# Substitutions in a nanobody against an immunity protein 45 domain

The target is an immunity protein 45 domain-containing protein, possibly one domain of a longer chain. Its site is mostly loops, with a short helical stretch and a little strand.

Target sequence: MVKLIDFKENNICRGMVLRCKGKYPYEAIVDFLVCETPDSGAKTFQLIVISGFKAGAKYYQFPEESLPKDRSRYGLSTYWLRDNWYKYGYIDCPLEDVYIYESQVPTKFEL

Starting nanobody (VHH): EVQLVESGGGLVQAGGSLRLSCAASGFTSDNWRATWYRQAPGKEREWVAAINEDSSTRYADSVKGRFTISRDNSKNTVYLQMNSLKPEDTAVYYCNVLLWDSGGRLSEYWGQGTQVTVSS

Predicted starting complex, target first:
């Protein structure tokens, strides 16, 4: 995983994870899954907690401005997220301490 | 319906103080964040101060130590105390509120703006 400030891709796809330093009510590490919000309104992204005691809890949706201006591109705009973390992110974690990685869910079925 | 009403702007001498208020109505959640922005004539709008849902605060370098943002959840109101005002603080000040519901759905609101003029 890499720091969000060092992430090279222009867009963050659904299924990517933002790892943050946590504060109460979260543990010392809190992981947010980037999820689609496929409502009847604007199709934006929302964070869902996937770590610790609060796993499954909804966190905040991002605004329409978080999407690429070129609507043929998919994903949360990386540049927008960096510029706007202080307002829309999990702001108890400074931007420079946020890491990004692809989910490590096991992909092989075992009984 | 959610409404934001800004107040407290006016004309003040350099070195003086003003207190801006942004009163929000139409919701009962404490899951909101507020940001004061300002825009001087011929300049881009710039952020000034922000306060999150747990009352932690951030300030632009140009106002640190002079401005204080605060909130009163019982009144759904955000304040900007502006001390040691300078002519370069002259601008229209805008209140911005982000509100998330229990499902994490975002709504964003802007006030109409209030003029602050600092004379030398």
């Amino acid at each position: 995983m890499v720091k969000l400030i060092d992430f090279k891709e222009n867009n963050i796809c659904r299924g990517m994870v933002l790892r943050c330093k946590g504060k109460y009510p979260y543990e010392a590490i809190v992981d947010f899954l980037v999820c689609e919000t496929p409502d009847s309104g604007a199709k934006t992204f929302q964070l869902i907690v996937i770590s610790g005691f609060k796993a499954g809890a909804k966190y905040y949706q991002f605004p329409e401005e978080s999407l690429p201006k070129d609507r043929s591109r998919y994903g949360l705009s990386t540049y927008w997220l960096r510029d706007n973390w202080y307002k829309y992110g999990y702001i108890d974690c400074p931007l420079e301490d946020v890491y990004i990685y692809e989910s490590q869910v096991p992909t092989k079925f075992e009984l | 319906e959610v409404q934001l009403v800004e107040s407290g702007g006016g004309l003040v001498q350099a070195g003086g103080s003003l207190r801006l208020s942004c009163a929000a109505s139409g919701f009962t959640s404490d899951n909101w964040r507020a940001t004061w922005y300002r825009q001087a004539p011929g300049k881009e709008r710039e952020w000034v101060a922000a306060i999150n849902e747990d009352s932690s605060t951030r300030y632009a370098d140009s106002v640190k130590g002079r401005f204080t943002i605060s909130r009163d959840n019982s009144k759904n109101t955000v304040y900007l105390q502006m001390n040691s005002l300078k002519p370069e603080d002259t601008a229209v000040y805008y209140c911005n509120v982000l509100l998330w519901d229990s499902g994490g759905r975002l709504s964003e609101y802007w006030g109409q703006g209030t003029q602050v003029t600092v004379s030398s």

Numbering is sequential along each chain, without an antibody scheme. All structures and binding outcomes here are computed, and none has been tested experimentally.

At the start, the binder's CDR3 runs along target Y60, Q61, P63 and Y88, while CDR2 lies near target I91 and D92. Binder Y37, N96 and E108 converge on target K87. Each mutant is compared with the parent sequence, the best design so far.

## R33L + E108L

Predicted binding for R33L + E108L shows a loss relative to the parent sequence. In the parent, CDR1 residue R33 hydrogen-bonds to target Y59 and the backbone of K87 and G89, and CDR3 residue E108 forms a salt bridge with target K87. Leucine side chains can do neither. The mutant has no reliable pose, and the substitutions' effects cannot be separated.

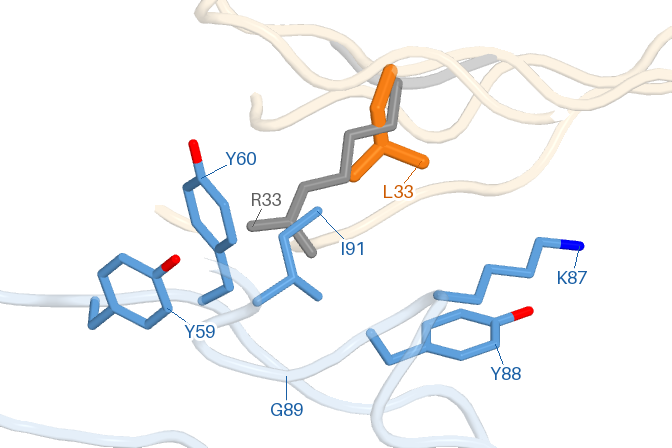
R33L overlaid on the parent's pose near target Y59, Y60 and K87, with the old side chain gray, the new one orange and target residues blue. Throughout, dashed lines are the polar contacts of just the one model drawn; the discussion ignores those that don't recur across predictions.

## L106F

L106F seems to hurt predicted binding. In CDR3, L106 rests against target P63 and Y88, and its backbone hydrogen-bonds to target Q61. Phenylalanine is also hydrophobic, yet the mutant cannot be placed with confidence, so the cause is unclear.

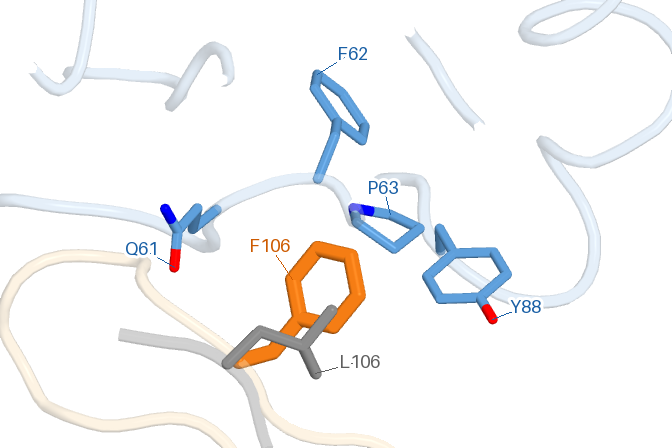
L106F overlaid on the parent's pose beside target Q61, P63 and Y88.

## T35V

The modelled interaction of T35V gains greatly in strength. At this CDR1 position, threonine only grazes target K87, whereas valine packs against it. Swapping a hydroxyl for a methyl probably suits the hydrocarbon stem of the lysine. T35V is carried forward.

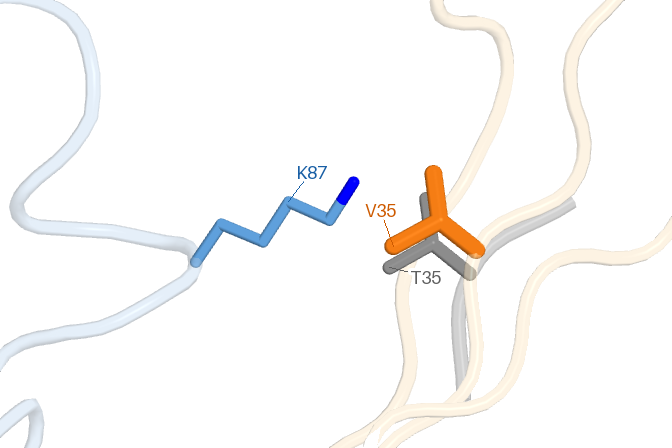
T35V beside target K87.

## E108M

For E108M, the predicted result is a large loss. Binder E108 pairs with the charge of target K87 and hydrogen-bonds to target Y88. Methionine offers no negative charge, which plausibly explains why no dependable pose emerges.

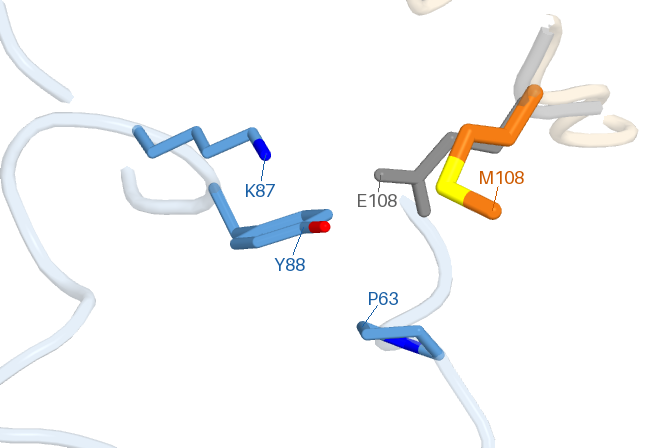
E108M overlaid on the parent's pose near target P63, K87 and Y88.

## G104K

G104K appears to hurt computed binding badly. G104 in CDR3 makes a backbone-to-backbone hydrogen bond with target Q61, and the mutant's placement is uncertain. Such a close approach may need glycine's small size or flexibility.

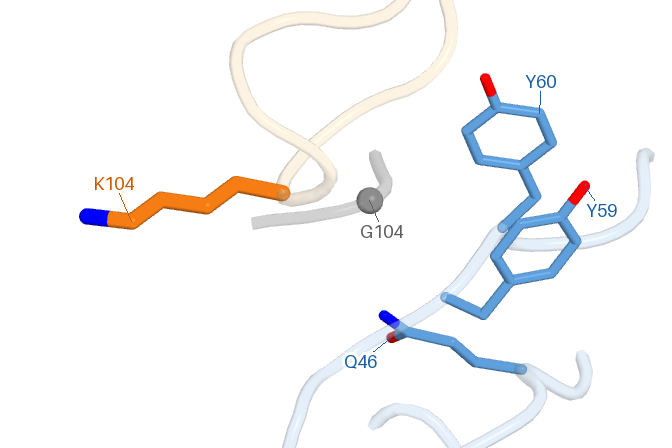
G104K overlaid on the parent's pose near target Q46, Y59 and Y60.

## E53N + L106Q

The interaction of E53N + L106Q is predicted to lose much of its strength. E53 in CDR2 packs and hydrogen-bonds with target Y60, while binder L106 covers target P63 and Y88. Shortening the first or making the second polar could be responsible, but there is no trustworthy pose to examine.

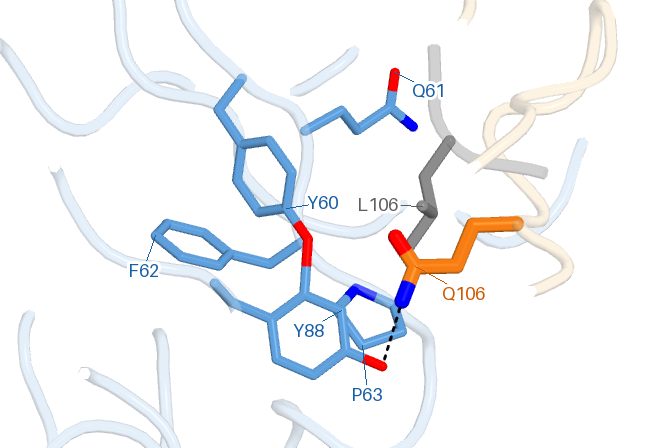
L106Q with target Q61, P63 and Y88.

## D54R

Modelled binding for D54R shows a gain over the parent sequence. D54 in CDR2 holds a negative charge close to target D92, and arginine turns that likely repulsion into a salt bridge. Binder N52 also gains a hydrogen bond to D92, although binder G103 loses its backbone bond to target Q46. D54R is kept.

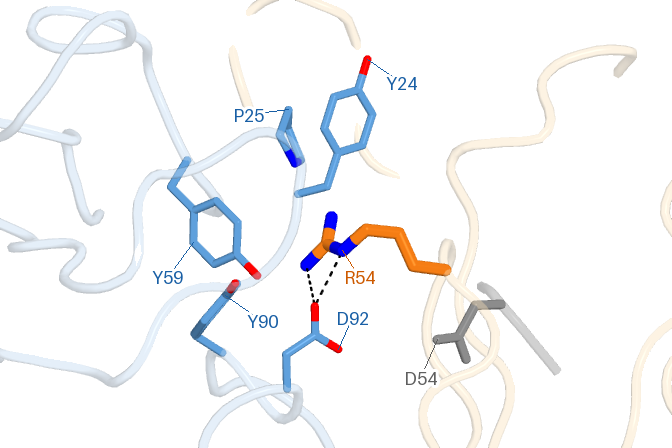
D54R near target Y24 and D92.

## R58P + L106Y

R58P + L106Y seems to help predicted binding. In CDR2, R58 contacts target I91 and P94; proline gives up the hydrogen bond to the I91 backbone and packs against target Y86 and I91. Binder Y106 still covers target P63 and Y88 but drops the backbone bond to Q61. Proline's nonpolar ring may suit its new neighbors, though neither substitution can be credited alone. Both enter the parent sequence.

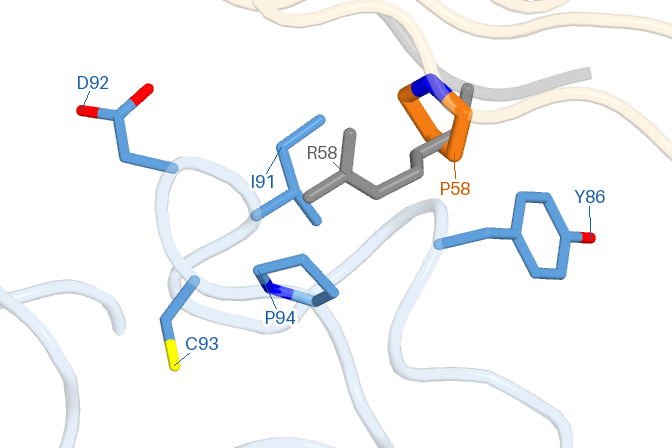
R58P among target Y86, I91 and P94.

## W100L + Y106I

W100L + Y106I keeps about the parent's computed strength. In CDR3, leucine takes over tryptophan's packing on target Y60, and isoleucine retains contact with target Y88 but not P63. Smaller hydrophobic side chains appear adequate here. The parent sequence stays unchanged.

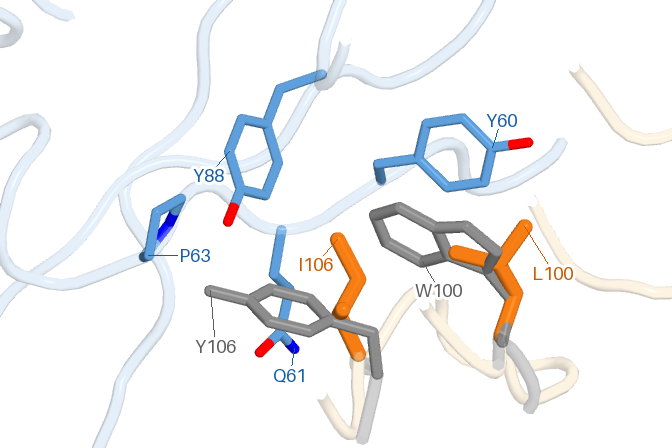
W100L and Y106I with target Y60, P63 and Y88.

## G103S

Predicted binding for G103S is on a par with the parent sequence. This CDR3 position hydrogen-bonds to target Q46 through its backbone with either residue, so the added side chain probably matters little. The mutant is not adopted.

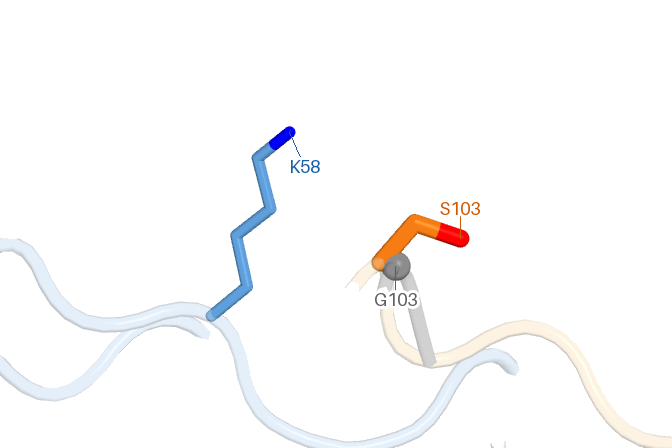
G103S near target K58.

## N52S + R54G

N52S + R54G seems not to matter for modelled binding. Binder S52 preserves asparagine's packing on target I91 and hydrogen bond to D92, while G54 abandons the D92 salt bridge and the contacts with target Y24. This suggests that D54R helps largely by removing a repulsive charge. The parent sequence stands.

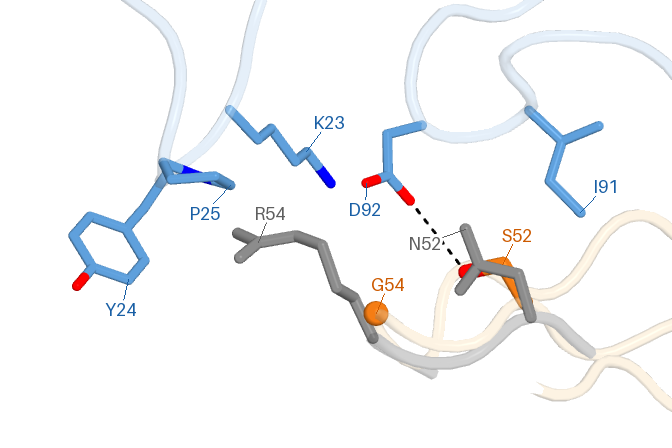
N52S and R54G near target Y24, I91 and D92.

## A50Y

The predicted interaction of A50Y weakens sharply. A50 in CDR2 only brushes target Y86, whereas tyrosine packs on target Y86 and K87 and hydrogen-bonds to their backbone. However, binder V35, R54 and S56 all lose packing contacts, so the bulky ring may displace its neighbors.

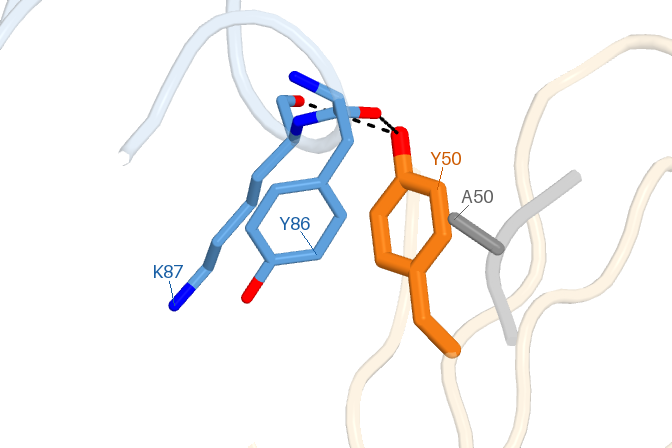
A50Y against target Y86 and K87.

## R33K

For R33K, computed binding is about level with the parent sequence. Lysine keeps the contacts with target Y60 and the K87 backbone but loses the hydrogen bonds to target Y59 and G89, which therefore look dispensable. R33K is not carried forward.

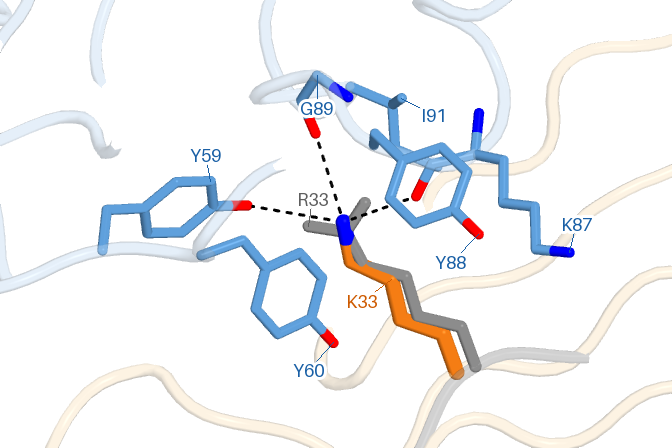
R33K among target Y59, Y60, K87 and G89.

## R33H + G103S

R33H + G103S appears to help predicted binding. Histidine leaves target Y59 and Y60, hydrogen-bonds to the backbone of target Y86 and K87, and packs against K87 and I91. Binder S103 keeps the backbone bond to target Q46. Since G103S alone is neutral on the same parent, the gain probably comes from a compact, polar ring fitting beside the target helix. Both substitutions are kept.

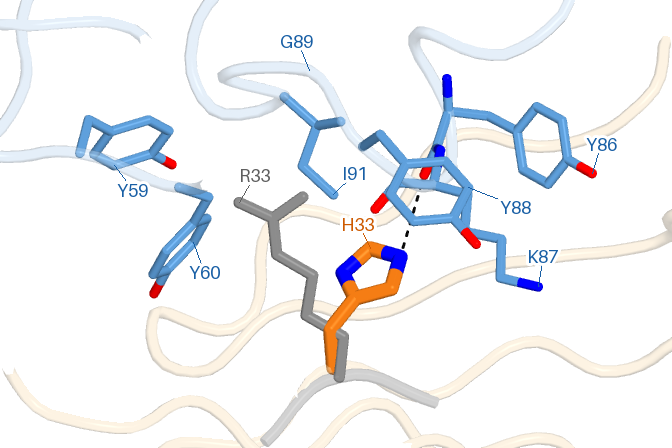
R33H among target Y60, Y86, K87 and I91.

## N52G + W100F

The modelled interaction of N52G + W100F loses a great deal of strength. Binder F100 still lies against target Y60, but G52 loses the hydrogen bond to target D92 and hardly reaches I91. Binder H33 also gives up contacts with target Y86 and K87. Removing the side chain at 52 is a plausible cause, although it is not tested alone.

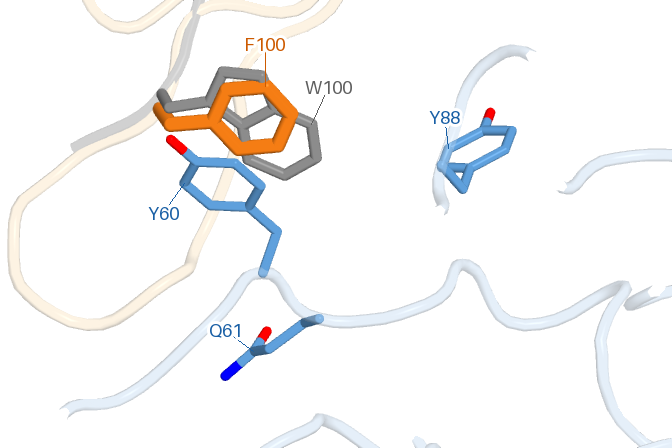
W100F beside target Y60, Q61 and Y88.

## A50P + Y106W

Predicted binding for A50P + Y106W falls far below the parent's. Binder P50 adds target I91 to its Y86 contact, and W106 adds target P63 and the Q61 backbone to its Y88 contact. Meanwhile, binder H33 loses its hydrogen bonds to the target helix. That loss may outweigh the additions, and either substitution could cause it.

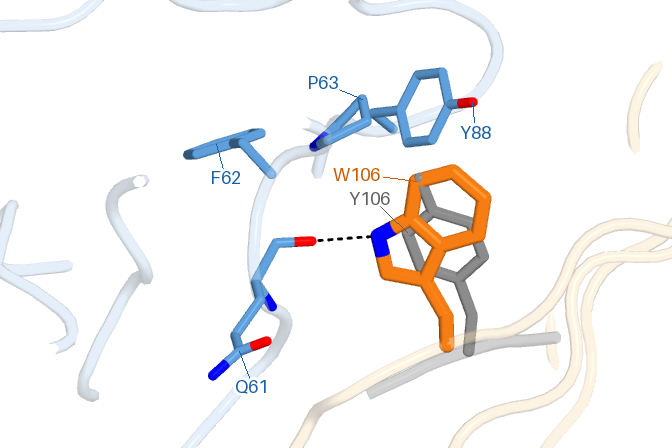
Y106W beside target Q61, P63 and Y88.

## G104S

G104S seems to hurt computed binding severely. Serine keeps the backbone pairing with target Q61 and adds packing on Y60, but binder S103 loses its bond to target Q46. As with G104K, a side chain here may disturb the shape of the loop.

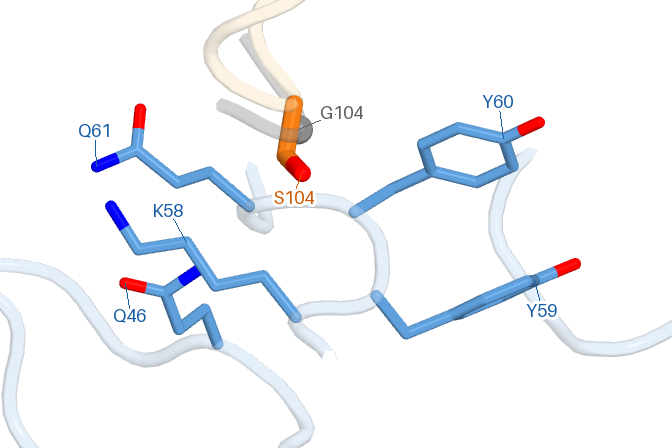
G104S near target Q46, Y60 and Q61.

## The resulting design

The best design overall is R33H + T35V + D54R + R58P + G103S + L106Y. Its modelled interface is confident, and its predicted binding is far better than that of the starting nanobody.

Final sequence: EVQLVESGGGLVQAGGSLRLSCAASGFTSDNWHAVWYRQAPGKEREWVAAINERSSTPYADSVKGRFTISRDNSKNTVYLQMNSLKPEDTAVYYCNVLLWDSSGRYSEYWGQGTQVTVSS

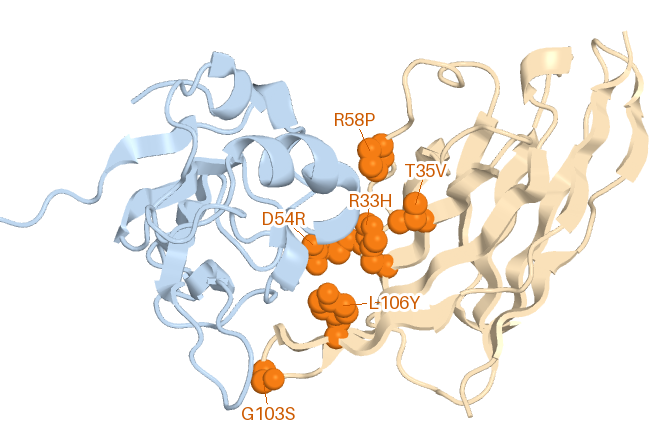
The final complex, with the target pale blue, the binder pale orange and side chains that differ from the start as orange spheres.

## What this target wants

The predictions favor a close fit around target Y86, K87 and Y88. Binder V35 and L98 supply nonpolar packing against K87, Y37 and N96 hydrogen-bond to it, and E108 balances its charge. H33 engages the helix backbone, while W47, a small A50 and P58 lie against Y86.

Near target I91 and D92, the models favor a small hydrogen-bonding side chain at binder 52 and no negative charge at 54. Along target Y60 and Q61, they favor glycine at binder 104 and a hydrophobic residue at 100. Binder 106 covers target Y88 with tyrosine, leucine or isoleucine, though phenylalanine fares worse, so hydrophobicity alone is not enough.

The changes to avoid, on these predictions, are removing the acid at 108, adding a side chain at 104 and crowding position 50. Extra contacts at one residue can accompany weaker predicted binding when its neighbors lose theirs.